Single replacements in a nanobody against a nuclease

The target was a nuclease: MYEYKIKEVVQTVDGDTVDVILDLGFNMFKKERIRLNGIDAPESRTLDTEEKMFGLEAKEFLGRRMAECQNLWVATEKDGKYGRMLGDIWCGAICINEEMVKRGYAWKYDGGKKTKNFDTLRALRVKS

The starting nanobody was: EVQLLESGGGEVQPGGSLRLSCAASGFDLYFSSMSWYRQAPGKQREWVSHISFNGRISYAESVKGRFTISRDNAKNTLYLQMSSLRAEDTAVYYCARHVPRKYLEPGVWGQGTLVTVKP

This is the structural model for those sequences.
Amino acid sequence: MYEYKIKEVVQTVDGDTVDVILDLGFNMFKKERIRLNGIDAPESRTLDTEEKMFGLEAKEFLGRRMAECQNLWVATEKDGKYGRMLGDIWCGAICINEEMVKRGYAWKYDGGKKTKNFDTLRALRVKS
Amino acid sequence: EVQLLESGGGEVQPGGSLRLSCAASGFDLYFSSMSWYRQAPGKQREWVSHISFNGRISYAESVKGRFTISRDNAKNTLYLQMSSLRAEDTAVYYCARHVPRKYLEPGVWGQGTLVTVKP
């Protein structure tokens, strides 16, 4: 398990994927694409109007949440499936992956079958 | 107010079993990653087991195959089923919200529950 400070968020690709500059220490930096571990966000680039709106909202929330964070960093088990960096993104001691699910922007996901139940997301957003 | 209350400890013979409980209040376990830790007398607190918010589970090598972590989201309670207990498992057991080791103070700790495995 490795932990890196995020020097900069380059872009939010969608509600579960972000491009960042990692601080490796020793004034060394690396651009990485991080897939948020344990979640699945609605697609933001789809013909399904309902899914697209949820996906854009998830993307916007993730980007805003990271931008307002003073202490942004990632914990990763390098070489996730397919060679992408799978990570938990943290703001201090608060896990943003967990917030995405709790706030109704993503579903829990463990690598199995994807199910897209938008009523689940809607219900969580009303509670928040 | 986030609170964690461990229970279920006691005295047991080697090879015995215990089930520990951790009642959580002030947050939903459904959205949280949780860990069990233990601290033997005169030793540093050590990690035992983890369950992530998405259900992935891991164990310290010393307890793998003997301990099972689980949770009941309806009761907002985390469990640690311990079997084939050994003297080296004697410790105070704590549950906590999982926090990265780079933080000096983990999330809220309970008082812990003492497990004693008699020789």
């Amino acid at each position: 398990m490795y932990e890196y400070k995020i020097k900069e968020v380059v872009q939010t690709v969608d509600g579960d994927t972000v491009d960042v500059i990692l601080d490796l220490g020793f004034n060394m930096f690396k651009k990485e694409r991080i897939r948020l571990n344990g979640i699945d966000a609605p697609e933001s680039r789809t013909l399904d109007t309902e899914e697209k709106m949820f996906g854009l909202e998830a993307k916007e929330f993730l980007g805003r949440r990271m931008a307002e964070c003073q202490n942004l960093w990632v914990a990763t088990e390098k070489d996730g499936k397919y060679g992408r960096m799978l990570g938990d993104i943290w703001c201090g001691a608060i896990c943003i992956n967990e917030e995405m699910v709790k706030r109704g922007y993503a579903w829990k996901y463990d690598g199995g079958k994807k199910t897209k139940n938008f009523d689940t997301l809607r219900a969580l957003r009303v509670k928040s | 107010e986030v609170q964690l209350l461990e229970s279920g400890g006691g005295e047991v013979q080697p090879g015995g079993s215990l089930r520990l409980s951790c009642a959580a209040s002030g947050f939903d376990l459904y959205f949280s990653s949780m860990s069990w830790y233990r601290q033997a007398p005169g030793k540093q607190r050590e990690w035992v087991s983890h369950i992530s918010f998405n259900g992935r589970i891991s164990y310290a090598e010393s307890v793998k195959g003997r301990f099972t972590i689980s949770r009941d989201n309806a009761k907002n309670t985390l469990y640690l089923q311990m079997s084939s207990l050994r003297a080296e498992d004697t410790a105070v057991y704590y549950c906590a919200r999982h926090v990265p080791r780079k933080y000096l103070e983990p999330g809220v700790w309970g008082q812990g529950t003492l497990v004693t495995v008699k020789p």

All structures and binding outcomes described here came from computation, and none was measured.

1. The first candidate was S33Q in CDR1 (positions are counted straight along each chain, not by an antibody scheme). Binder S33 hydrogen-bonded to target E98 through both its backbone and its side chain. Predicted affinity was about unchanged. The nanobody docked differently, however, with Q33 against target M1, so this said little about whether glutamine fitted the original site. The starting design was kept.

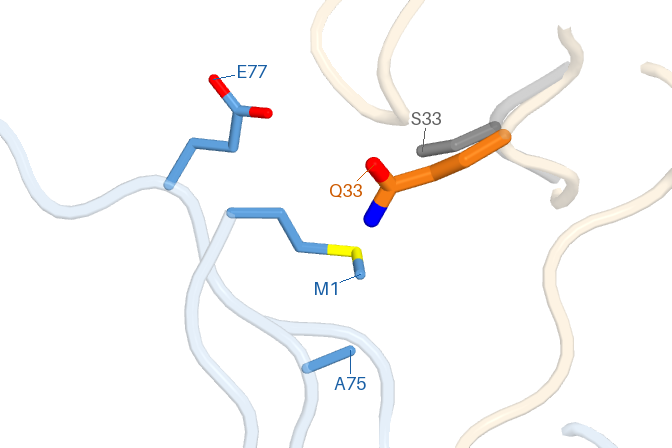
S33Q near target M1, A75 and E77, with the old binder overlaid on the new pose, the old side chain gray, the new one orange and target residues blue. Dashes in these pictures mark polar contacts in a single prediction; the description keeps to bonds found in a majority of the models.

2. Y30R replaced a CDR1 tyrosine that lay against target K108 and made a backbone hydrogen bond to it. Predicted affinity decreased relative to the start, and no reliable binding arrangement emerged. A ring can rest along the hydrocarbon part of a lysine, whereas arginine probably brought an unwelcome positive charge next to it.

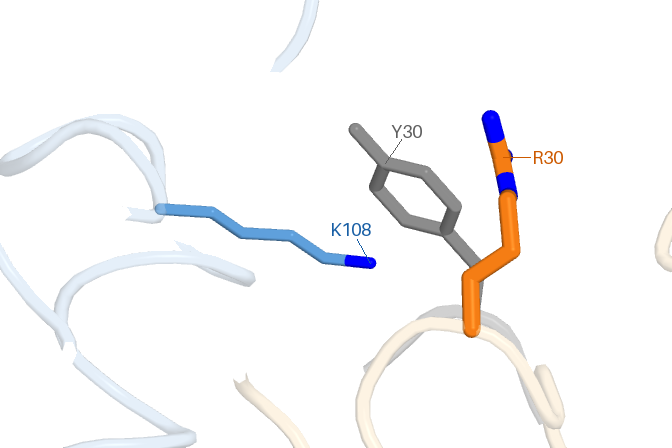
Y30R beside target K108, with the variant overlaid on the earlier pose.

3. In CDR3, Y103I removed a tyrosine that touched target W73, G92 and A93 and hydrogen-bonded to N71, W73 and the G92 backbone. This candidate came out behind in the prediction. Its placement was uncertain, but isoleucine has neither a flat ring nor a hydroxyl, and this partly polar patch likely used both.

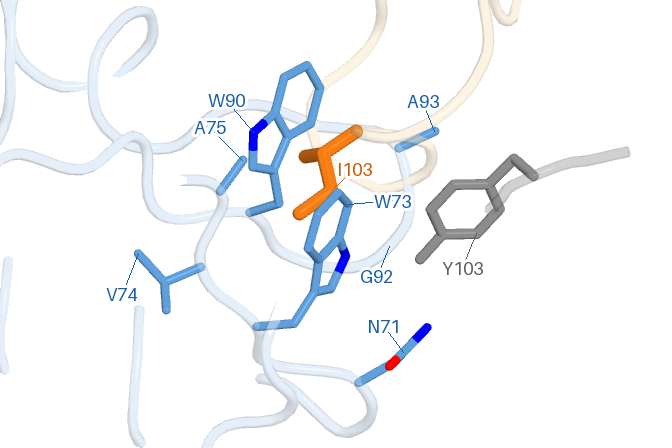
Y103I overlaid on the earlier pose, near target N71, W73, G92 and A93.

4. P100G changed the CDR3 proline that rested on target W73 and W90. The replacement was predicted to be damaging and left the complex poorly defined. Proline rings pack well on aromatic faces and restrict the backbone, so glycine may have both emptied the contact and loosened the loop.

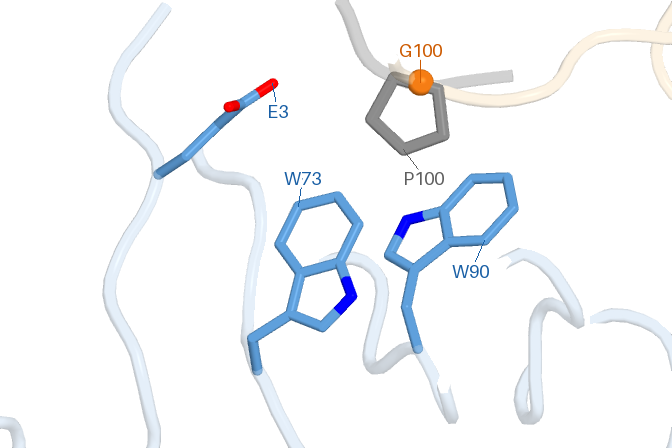
P100G overlaid on the earlier pose, with target E3, W73 and W90.

5. F31N put a small amide in place of the CDR1 phenylalanine nestled against V101, K102 and L124, all in target helices. Predicted affinity decreased, and N31 could not be placed with confidence. Asparagine was probably too short and polar to cover this largely hydrophobic surface.

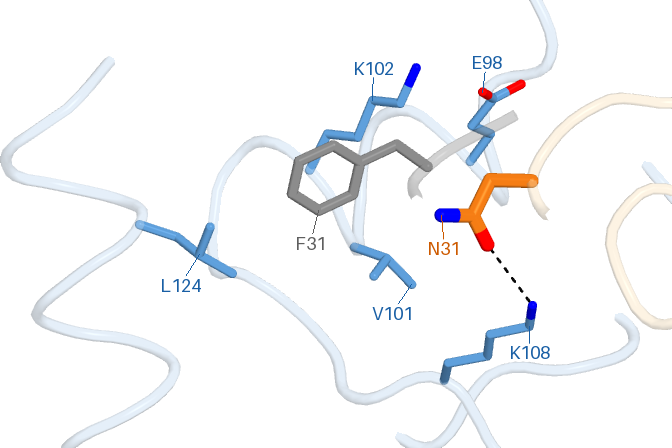
F31N with target V101, K102, L124 and their neighbors.

6. F31D exchanged the same ring, with its contacts to target V101, K102 and L124, for an acid. It came out behind the start in the prediction, with no dependable pose. Aspartate could in principle pair with the target lysine, but that possibility apparently did not make up for lost packing and a charge beside valine and leucine.

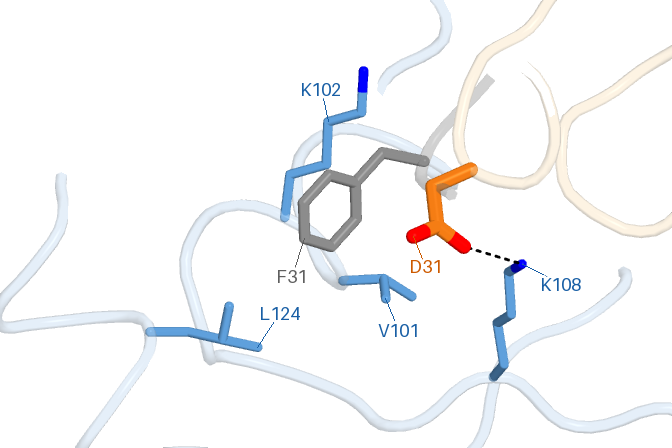
F31D with target V101, K102, K108 and L124.

7. R101W altered a CDR3 arginine that only grazed target M1 and E3. The change was predicted to be damaging, and the docking became uncertain. Such faint contacts did not explain the loss, although the bulky indole may have crowded the interface or reshaped the loop.

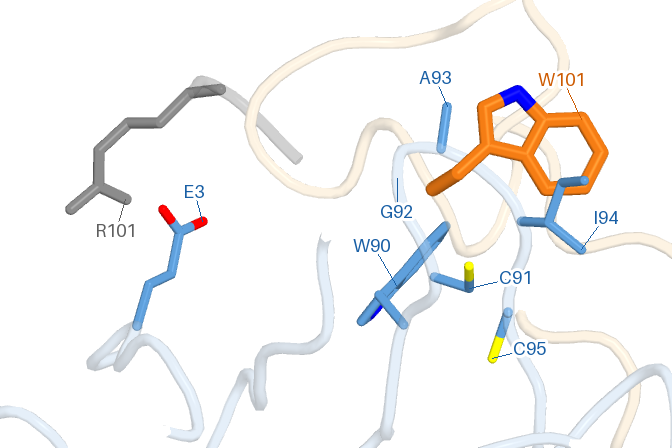
R101W overlaid on the earlier pose, near target E3 and the stretch from W90 to C95.

8. P100L gave a larger hydrophobic side chain to the binder position lying on target W73 and W90. Predicted affinity decreased, and no clear binding geometry remained. Since both glycine and leucine lost ground, the site seemed to depend on proline's compact shape or backbone constraint more than on hydrophobicity alone.

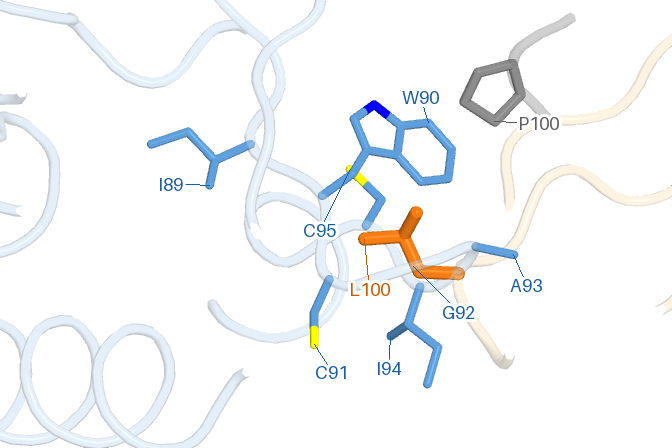
P100L overlaid on the earlier pose, beside target residues I89 to C95.

9. F31R swapped the phenylalanine against target V101, K102 and L124 for a long, positively charged residue. In the prediction it fell behind the starting design. The pose was unreliable, though repulsion from target K102 was plausible. Neutral, acidic and basic polar residues had all fared worse here, pointing to the missing hydrophobic ring as the shared cause.

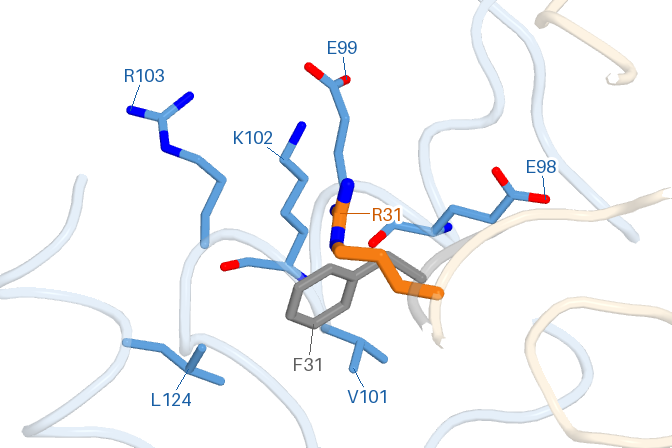
R31 from the F31R variant overlaid on the earlier pose, among target residues including V101, K102, R103 and L124.

10. P106L replaced a CDR3 proline that had no consistent contact with the target. Predicted affinity increased greatly, making this the best design so far. L106 just brushed target A93, while binder K102 gained a salt bridge to target E3 and binder Y103 lost its hydrogen bond to the target G92 backbone. The leucine's contact seemed too slight for so large a gain, so removing proline may have let the loop settle more favorably. P106L was carried forward.

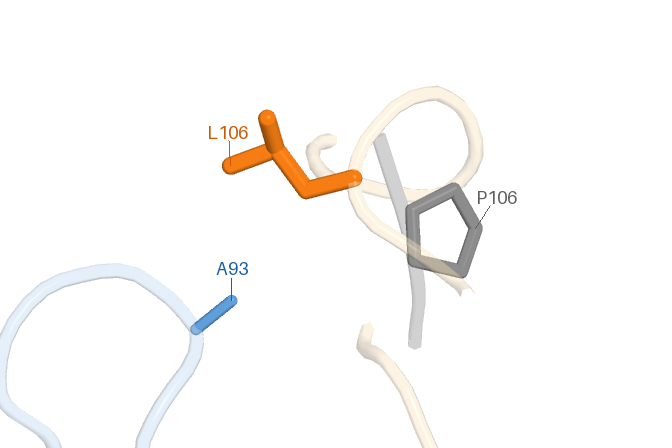
P106L near target A93, with the old binder overlaid on the new pose.

11. On the P106L design, H98Y enlarged a CDR3 residue that leaned on target W90. The candidate came out behind the best design so far in the prediction. Y98 still touched W90, but binder S33 lost its backbone hydrogen bond to target E98. The larger ring may have shifted the nanobody at the expense of CDR1.

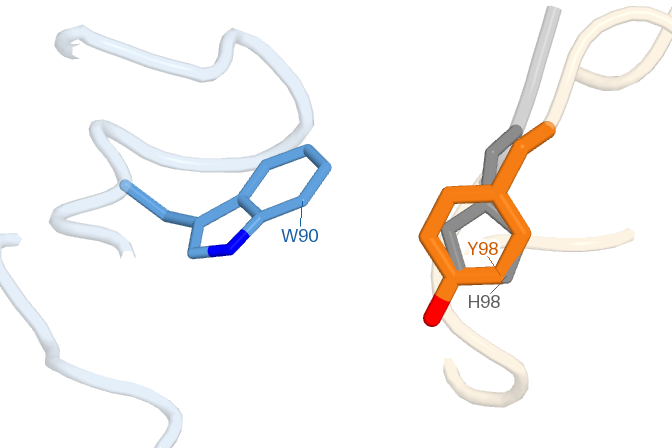
H98Y next to target W90.

12. R56N shortened a CDR2 arginine that, in the P106L design, hydrogen-bonded to the backbone of target D110. Predicted affinity decreased. N56 made no lasting contact with the target, presumably because asparagine, though able to donate a hydrogen bond, could not reach that loop.

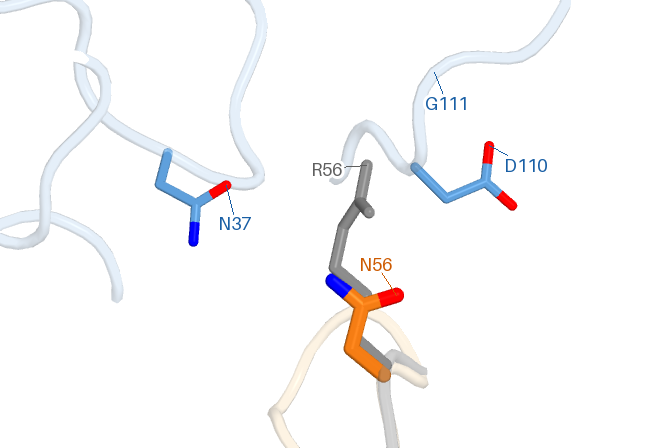
R56N with target N37, D110 and G111.

13. Y103H put a smaller ring where the binder's tyrosine hydrogen-bonded to target N71 and covered W73, G92 and A93. It was predicted to be damaging. H103 kept only the W73 contact, and binder K102 left target W73 and traded its salt bridge with target E3 for simple packing. Together with Y103I, this suggested that the site needed tyrosine's combination of ring, reach and hydroxyl.

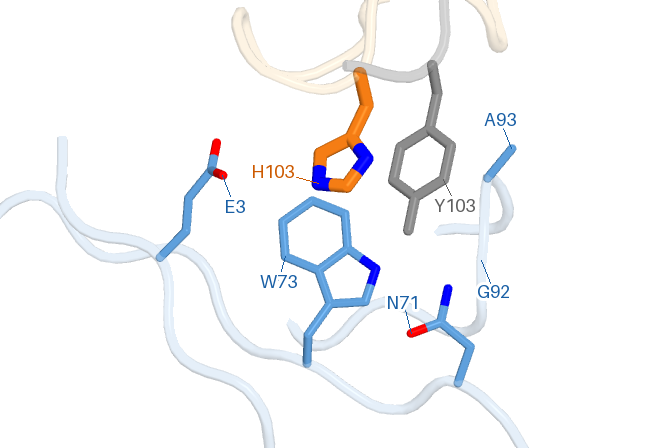
Y103H with target E3, N71, W73, G92 and A93.

14. S33Y introduced a large aromatic at the CDR1 serine that hydrogen-bonded to target E98. Predicted affinity decreased sharply against the P106L design, and no trustworthy pose was found. The original arrangement probably had room for only a small residue here, which would also fit glutamine having been tolerated in a different pose.

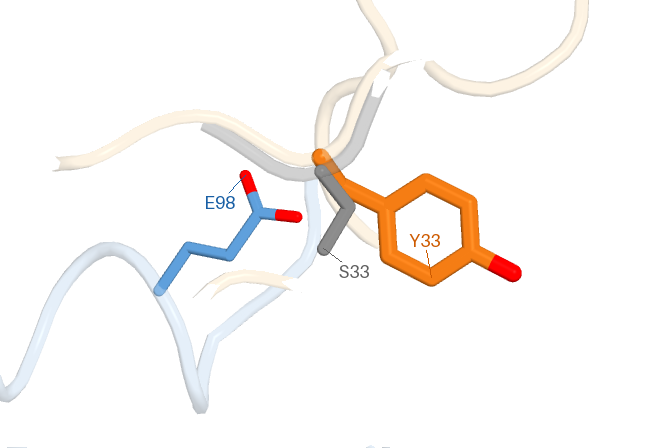
S33Y overlaid on the earlier pose, beside target E98.

15. S32Y changed the neighboring CDR1 serine, which made only glancing contact with target E98. This candidate came out ahead in the prediction. Y32 formed a hydrogen bond to target K102, likely because tyrosine carried its hydroxyl far enough to meet a partner that serine could not. S32Y+P106L became the best design so far.

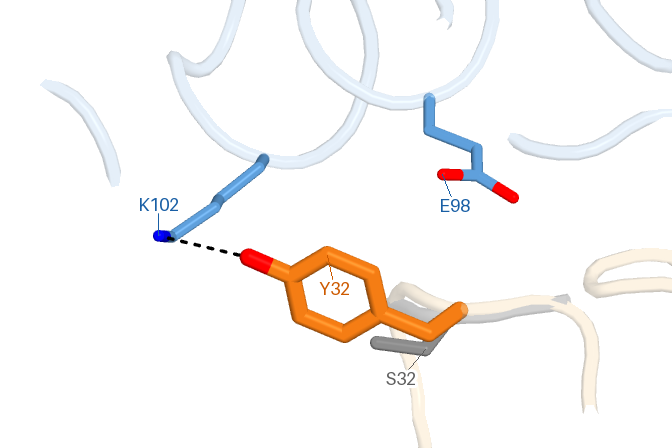
S32Y with target E98 and K102.

16. F53L altered a CDR2 phenylalanine that sat among target G38, I39, N97, E98, V101 and K108 and made a backbone hydrogen bond to K108. It came out far behind S32Y+P106L in the prediction, without a well-defined complex. Leucine is also hydrophobic, but it probably lacked the broad, flat surface needed to fill this space between the target's loops and helix.

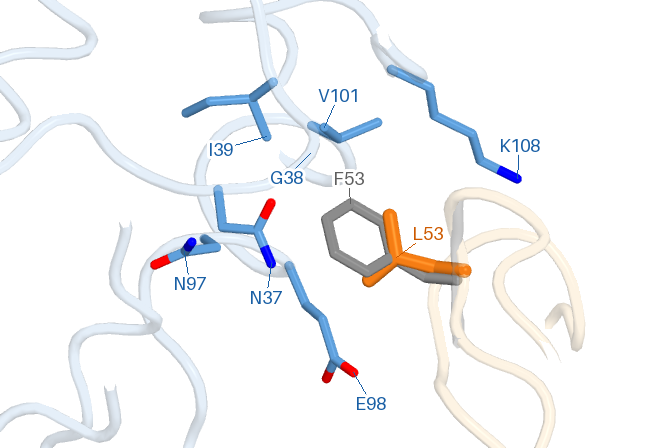
F53L overlaid on the earlier pose, among target residues including G38, I39, N97, E98, V101 and K108.

17. H98Y was made on the S32Y+P106L design, where the binder's histidine still rested on target W90. Predicted affinity increased, and the replacement was kept. Y98 touched the same tryptophan, so that contact did not explain the reversal from candidate 11. The two backgrounds differed only by S32Y, and perhaps Y32 steadied CDR1 enough for the larger ring to be accommodated.

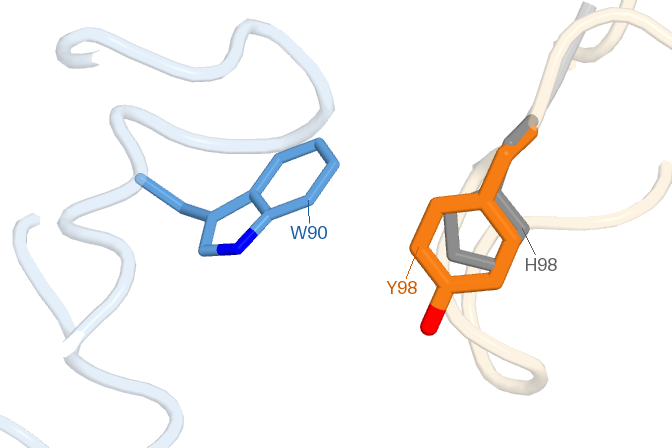
H98Y shown with target W90.

The best design overall was S32Y+H98Y+P106L, which came out far ahead of the start in the prediction and had a confidently modelled interface: EVQLLESGGGEVQPGGSLRLSCAASGFDLYFYSMSWYRQAPGKQREWVSHISFNGRISYAESVKGRFTISRDNAKNTLYLQMSSLRAEDTAVYYCARYVPRKYLELGVWGQGTLVTVKP

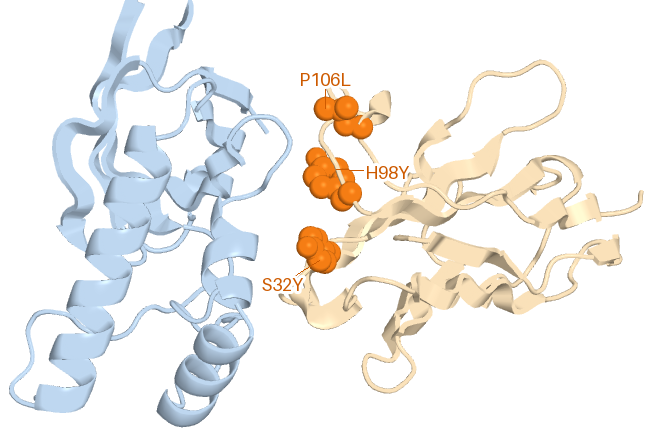
The whole final complex, with the target pale blue, the binder pale orange and side chains that differ from the start as orange spheres.

For this target, the predictions favored a binder with aromatic contacts on two surfaces. On the target's helices and nearby loops, binder F31 covered V101, K102 and L124, binder F53 filled the space by G38, I39 and N97, and binder Y30 lay along K108. Hydrogen bonds complemented this packing: a small serine at binder position 33 suited target E98, a tyrosine at 32 reached target K102, and N54, never varied, bonded to the target Y109 backbone. Arginine was preferred to the shorter asparagine at 56.

On the strands bearing target W73 and W90, the predictions favored proline at binder position 100 and tyrosine at 103, with binder K102 also against W73. Leucine was much preferred to proline at 106, while tyrosine at 98 helped only with Y32 present. The binder changes to avoid, by these predictions, were polar or charged residues at 31, arginine at 30, a bulky ring at 33 or 101, leucine at 53, and the loss of P100 or Y103.